Client: The target is aspartate 1-decarboxylase: MTVLKSKLHNARVTHALKDYEGSVALSPELIKLGKFSMHEQVHLWNITQGTRLITYVMEYEGNEEGIICVNGAAAHKANPGDRIILATFAEINSQESKDWKPLIVIMNKNNTQKG

The starting minibinder is: HNYEGLTPHEQLSLELDEIDEEIDDVINKIRYGAAKEIIEEFGLSDGEQFEAYTIAHKEIRPLNKILDEIKEEILAQ

Modelled complex:
């Protein structure tokens, strides 16, 4: 069965670049915070616009923290400053589901963990 | 807003959250909106678009931190 693995809740889009290859590029500390993996499928739920899209995780290779860059066709559904949820899912069996606990991270406006 | 049943501290926290959200909306509209308009007006390259949004992000992030610190200081009194 497919279940919620992790999410970054109330994150903020920082970049939207239509001409890049489709992805969401995240600074390394955000990837670690959400326990994401490079190329992992990620759902972007845009709270500001009330839309949803599916893309994949890429690492932002620069030094700036708190980067959430929406690339490609997905950038038509995201503007910098938008409030979003980044969610990932896992395939588990019914035995695993009995004790399954998704990782839920609540974010500050500056894309740090609220806390 | 209905503050019935809240302590003065809880009421102040809710008021600060509302003000904080209003400030956030204004900052995002002005700074990111301006970057978006410049990008579209001048047809900036991919690297220039990234840089324009990075500059905006770098300007906003410390302001949000200062606002959070002010809010925490007010609530601590």
């Amino acid at each position: 069965m497919t279940v919620l693995k992790s999410k970054l809740h109330n994150a903020r889009v920082t970049h939207a670049l239509k001409d890049y290859e489709g992805s969401v590029a995240l600074s390394p500390e955000l990837i670690k915070l959400g326990k994401f993996s490079m190329h992992e499928q990620v759902h972007l739920w845009n709270i500001t616009q009330g839309t949803r899209l599916i893309t994949y995780v890429m690492e932002y290779e620069g030094n700036e923290e708190g980067i959430i860059c929406v690339n490609g066709a997905a950038a038509h559904k995201a503007n910098p400053g938008d409030r979003i949820i980044l969610a990932t899912f896992a395939e588990i069996n019914s035995q695993e589901s009995k004790d399954w606990k998704p990782l839920i991270v609540i974010m500050n406006k500056n894309n740090t963990q609220k806390g | 807003h209905n503050y019935e049943g809240l302590t003065p501290h809880e009421q102040l926290s809710l008021e600060l959250d509302e003000i904080d959200e209003e400030i956030d909306d204004v900052i995002n509209k002005i700074r990111y909106g301006a970057a978006k308009e410049i990008i579209e007006e001048f047809g900036l390259s991919d690297g220039e678009q990234f840089e324009a949004y990075t500059i905006a992000h770098k300007e906003i992030r410390p302001l949000n931190k200062i606002l959070d610190e002010i809010k925490e200081e007010i609530l601590a009194q």

Consultant: Every structure and outcome here is predicted, not measured.

Client: What does p.His57Gln do to the binder?

Consultant: The modelled interaction gets stronger, and this design becomes the reference, the basis for further edits. Histidine lies against target Thr14, Glu64, Gly66 and Ile67 and hydrogen-bonds to the Glu65 backbone. Glutamine keeps that bond and the Thr14 contact, adding a bond to the Gly66 backbone. Its flexible amide may suit this loop better.

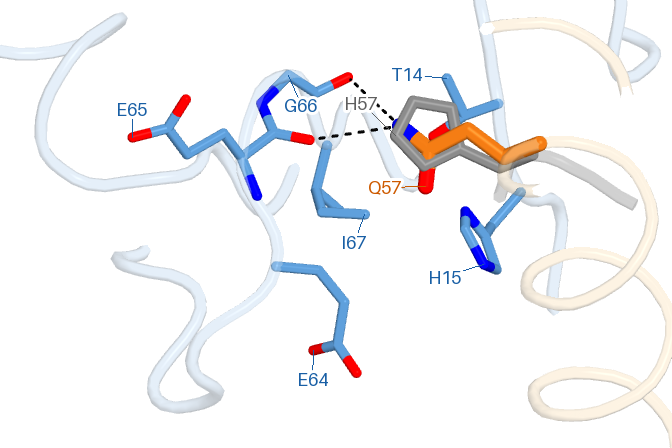
Edit p.His57Gln, old side chain gray and new orange, with target residues including Thr14, Glu65 and Gly66 in blue. These views use one predicted model apiece and draw its polar contacts as dashes; the text follows the consensus of the predictions, so the two can differ.

Client: And p.Lys65Asp?

Consultant: It is predicted to bind better and joins the reference. Neither residue at this second-helix position makes a lasting contact with the target, so contacts don't explain the gain.

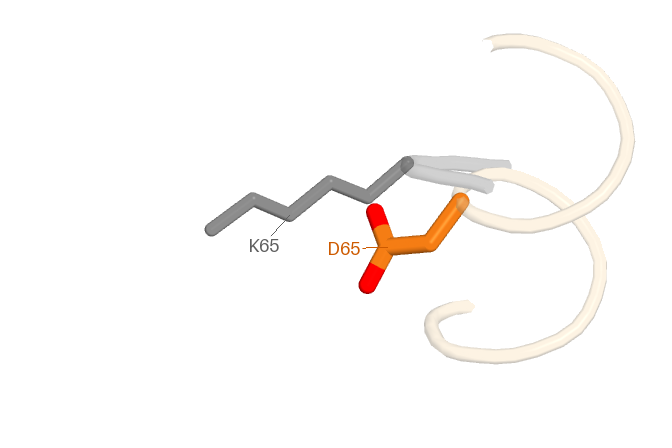
Edit p.Lys65Asp, with no target residue near enough to draw.

Client: What about p.Asp24Trp + p.Gln49Tyr + p.Asn64Tyr?

Consultant: That design is a far poorer predicted binder, with no reliable placement on the target. In the reference, binder Asp24 forms a salt bridge with target Arg12, binder Asn64 hydrogen-bonds to target Asn110, and binder Gln49 is peripheral. Bulky rings may disrupt those polar contacts, but no single edit can be blamed.

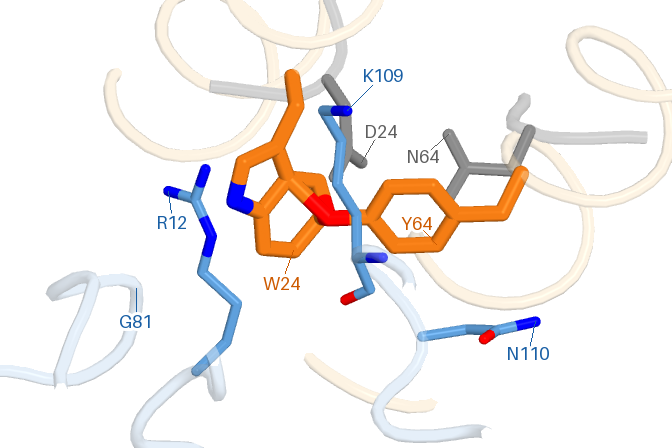
Edits p.Asp24Trp + p.Asn64Tyr near target Arg12, Lys109 and Asn110.

Client: How does p.Asn64Asp fare?

Consultant: It is predicted to destabilize the complex greatly, leaving the binding mode uncertain. Asparagine touches target Lys109 and bonds to Asn110. Aspartate has a similar shape, but its charged side chain cannot donate a hydrogen bond, which may matter more than having a lysine nearby.

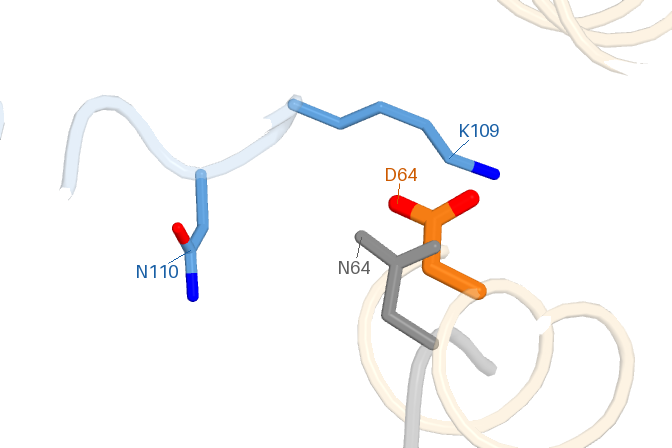
Edit p.Asn64Asp beside target Lys109 and Asn110.

Client: And p.Gln49Tyr + p.Phe50Ser + p.Tyr53Thr?

Consultant: The modelled interaction gets much weaker, and no dependable arrangement emerges. In the reference, binder Phe50 covers target His15, Leu17, Tyr60 and Cys69, while binder Tyr53 meets target His15, Ala16 and Pro80. Small polar residues probably cannot replace those rings, though the edits' effects are entangled.

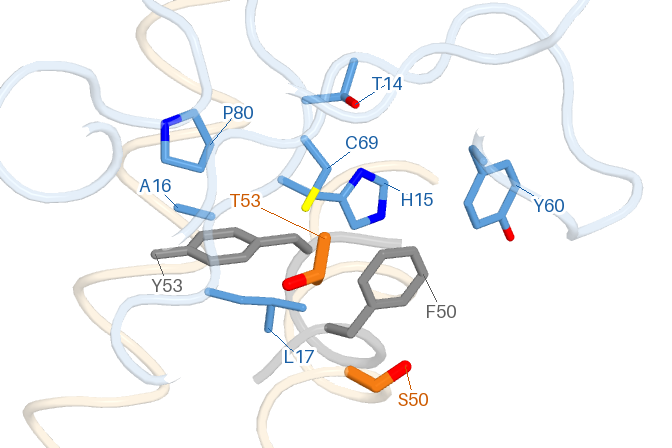
Edits p.Phe50Ser + p.Tyr53Thr overlaid on the reference pose, near target His15, Leu17, Tyr60 and Pro80.

Client: What happens with p.Asp24Tyr?

Consultant: It is predicted to bind far worse. Tyrosine rests against target Arg12 and Lys109 and bonds to Asn110, but the salt bridge to Arg12 disappears, as does one between binder Asp25 and target Arg83. A large neutral ring seems a poor trade for charge pairing at this basic patch.

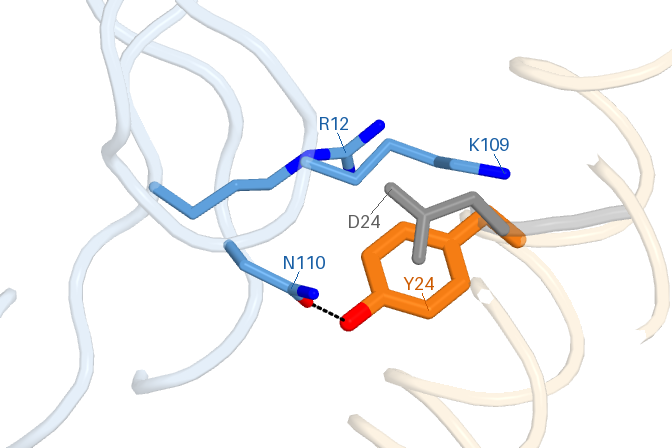
Edit p.Asp24Tyr with target Arg12, Lys109 and Asn110.

Client: And p.Phe50Arg?

Consultant: This is a much poorer predicted binder. Arginine still reaches target Leu17 and Tyr60, and hydrogen-bonds to Tyr60 and the Glu61 backbone, but gives up His15 and Cys69. The new bonds apparently cannot compensate for removing a ring from this largely nonpolar surface.

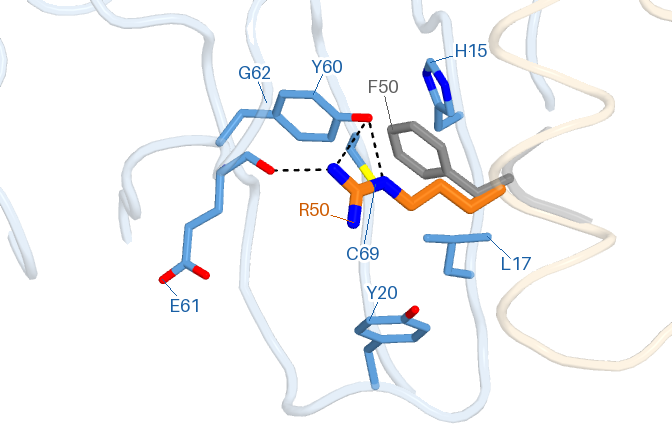
Edit p.Phe50Arg among target His15, Leu17, Tyr60, Glu61 and Cys69.

Client: What of p.Asp20Ala + p.Asn28Gln + p.Ala52Val?

Consultant: Together they are predicted to destabilize the complex substantially. Binder Ala20 cannot keep aspartate's salt bridge to target Lys109. Binder Gln28 retains target Arg12 and adds Gly81, while binder position 52 stays out of contact. The lost bridge is a plausible cause, but it isn't isolated.

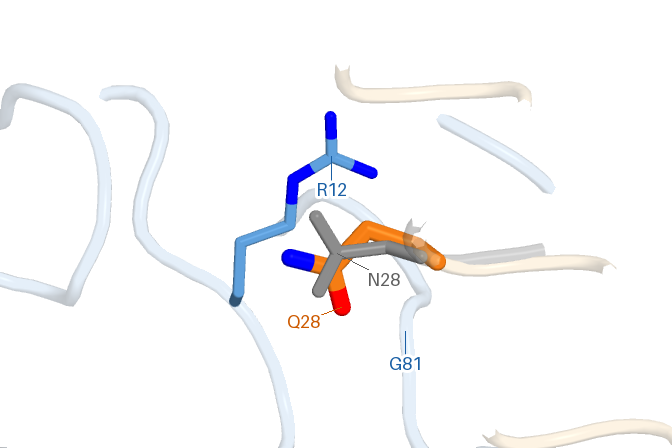
Edit p.Asn28Gln beside target Arg12 and Gly81.

Client: How about p.Phe50Thr?

Consultant: The modelled interaction gets weaker. Threonine only grazes target His15, Leu17 and Tyr60 and misses Cys69, so it is probably too short to fill the space. It costs less than arginine, perhaps because it brings no charge.

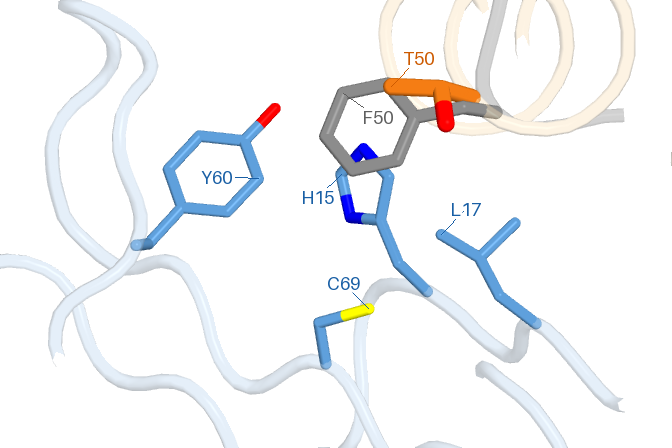
Edit p.Phe50Thr facing target His15, Leu17, Tyr60 and Cys69.

Client: And p.Tyr53Trp?

Consultant: Predicted binding is essentially unchanged, so the reference keeps tyrosine. Tryptophan covers the same target residues, His15, Ala16 and Pro80, and adds a hydrogen bond to the Ala16 backbone, while binder Lys36 loses its bond to target Asn79. Either large aromatic seems to serve.

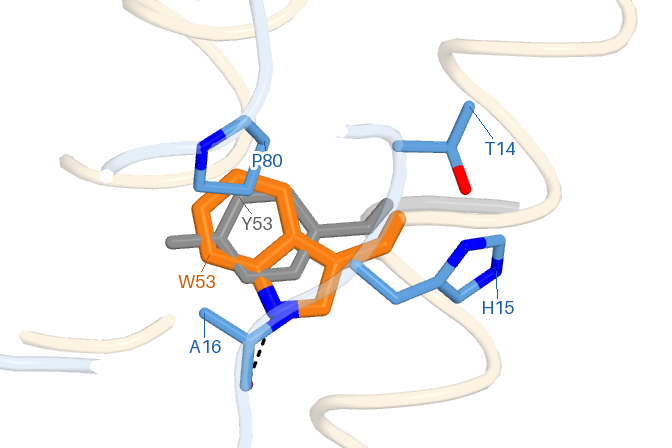
Edit p.Tyr53Trp against target His15, Ala16 and Pro80.

Client: What does p.Asp24Glu + p.Phe50Thr + p.Leu67Glu give?

Consultant: A far poorer predicted binder, without a trustworthy docked position. The binder's Thr50 is already unfavorable alone. Lengthening the acid that pairs with target Arg12, or charging a position that only brushes target Lys109, may add to the cost.

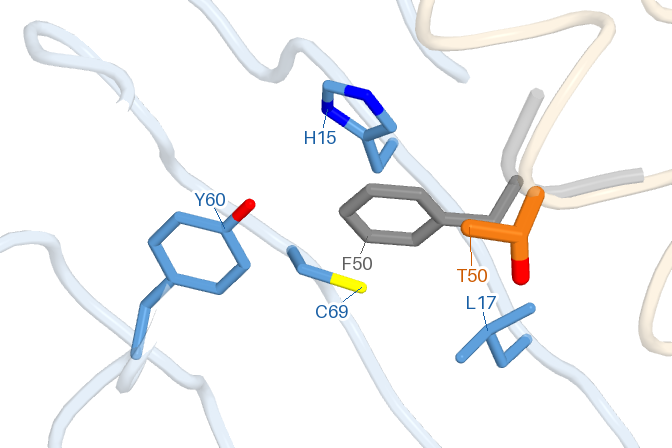
Edit p.Phe50Thr overlaid on the reference pose, with target His15, Leu17, Tyr60 and Cys69.

Client: And p.Asp24His?

Consultant: It is predicted to bind worse. Histidine stays against target Arg12 and Lys109, but a hydrogen bond replaces the salt bridge to Arg12. That remaining bond and the smaller ring may explain why it costs less than tyrosine.

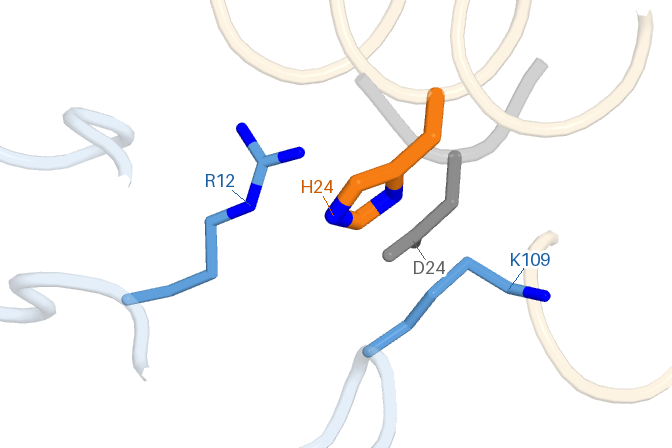
Edit p.Asp24His beside target Arg12 and Lys109.

Client: How does p.Tyr53Arg compare?

Consultant: The modelled interaction gets far weaker, and the binder has no well-defined position. Tyrosine's ring lies against target His15, Ala16 and Pro80. Since tryptophan is tolerated, this patch probably prefers a broad aromatic face to a flexible, charged chain.

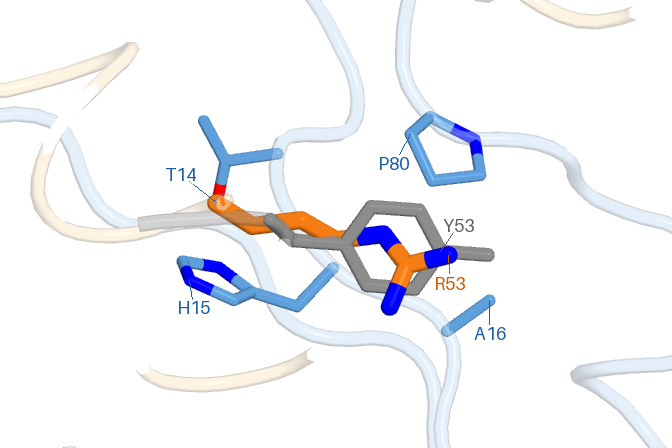
Edit p.Tyr53Arg near target His15, Ala16 and Pro80.

Client: What about p.Asn28Trp + p.Tyr53His + p.Asp68Glu?

Consultant: This design is a poorer predicted binder. Binder Trp28 extends from target Arg12 to Thr14, Pro80 and Gly81, but binder His53 retains only target Pro80. Salt bridges from binder positions 20 and 68 to target Lys109 also vanish. These losses may outweigh the added packing, though each edit's share is unknown.

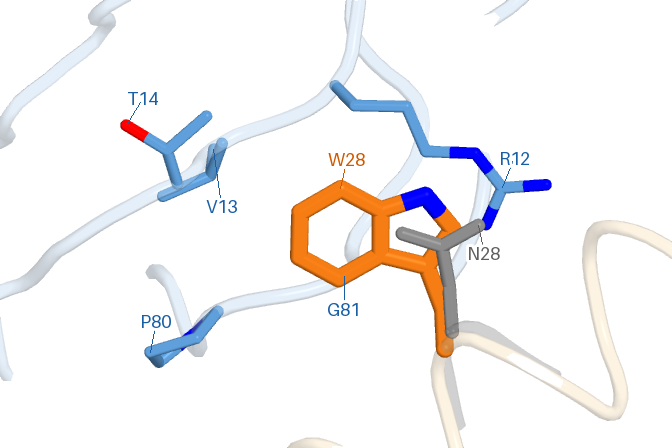
Edit p.Asn28Trp with target Arg12, Thr14, Pro80 and Gly81.

Client: And p.Asp24Ser + p.Asp46Thr + p.Gln57Tyr?

Consultant: The combination is predicted to stabilize the complex and becomes the reference. Binder Ser24 trades the salt bridge to target Arg12 for a hydrogen bond, without adding bulk. Binder Thr46 still touches target Leu17 and Tyr20 but removes a negative charge near Asp19. Binder Tyr57 lies against target Thr14 and Ile67, bonding to the backbone of Glu65 rather than Gly66. Reduced repulsion and extra packing could both help, but no edit earns the credit alone.

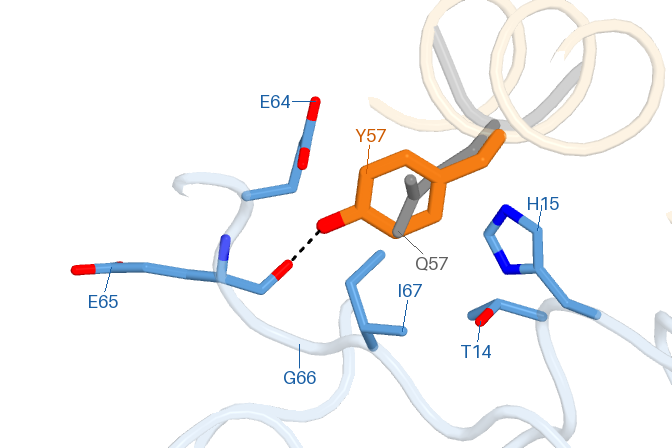
Edit p.Gln57Tyr among target Thr14, Glu65, Gly66 and Ile67.

Client: What does p.Tyr32Gln do?

Consultant: It is predicted to bind much worse than the new reference. Tyrosine spans target Thr14, Pro80 and Gly81 and bonds to the Thr14 backbone, whereas glutamine keeps only Pro80. Binder Ser24 also loses its bond to target Arg12, although binder Lys36 regains target Asn79. The ring's breadth and the hydroxyl's reach both appear useful.

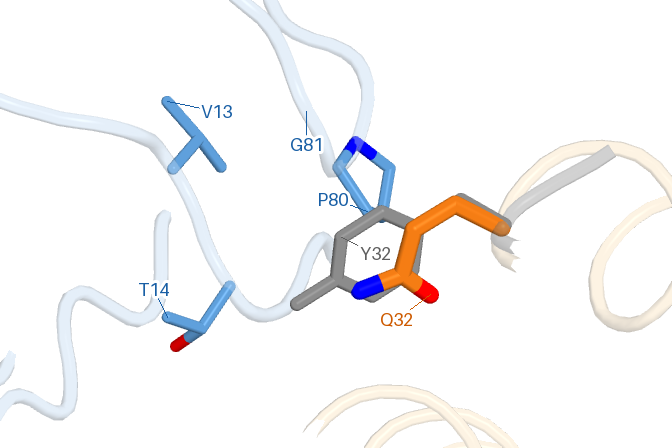
Edit p.Tyr32Gln near target Thr14, Pro80 and Gly81.

Client: Which design is best overall?

Consultant: The one carrying p.Asp24Ser + p.Asp46Thr + p.His57Tyr + p.Lys65Asp. It is a far better predicted binder than the start, with a confidently modelled interface.

Its sequence is: HNYEGLTPHEQLSLELDEIDEEISDVINKIRYGAAKEIIEEFGLSTGEQFEAYTIAYKEIRPLNDILDEIKEEILAQ

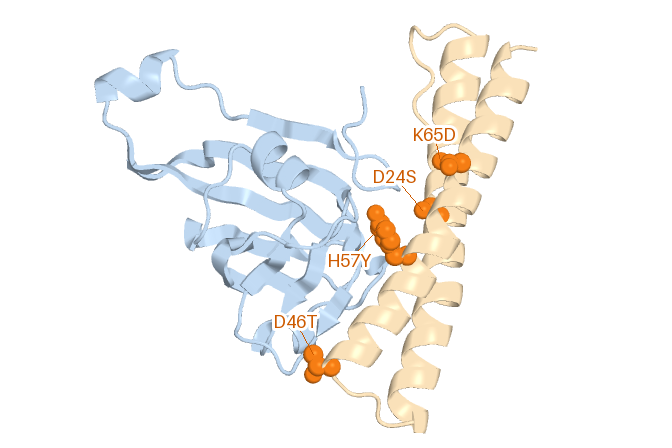
The final complex, target pale blue and binder pale orange, with side chains changed from the start as orange spheres.

Client: So what does this target want from a binder?

Consultant: The predictions favor aromatic anchors on the binder: Tyr32 against target Thr14, Pro80 and Gly81; Phe50 against target His15, Leu17 and Tyr60; and tyrosine or tryptophan at 53 against target His15 and Pro80.

Around these, they favor complementary polar groups. Binder Asp20 and Asp68 pair with target Lys109, binder Glu21 and Asp25 engage the target's Arg12 and Arg83 patch, and binder Asn64 offers a neutral amide to target Asn110. Binder position 24 seems to suit a small polar residue, aspartate or serine, and position 57 a glutamine or tyrosine that bonds to the target's loop backbone. Neutral binder Thr46 near target Asp19 looks useful, but like the binder's Ser24 and Tyr57, it is supported only in combination. Binder Asp65 is favored without an evident contact.

The predictions argue against shrinking the aromatic anchors, putting arginine at binder position 50 or 53, placing a ring at 24, or turning the amide at 64 into an acid.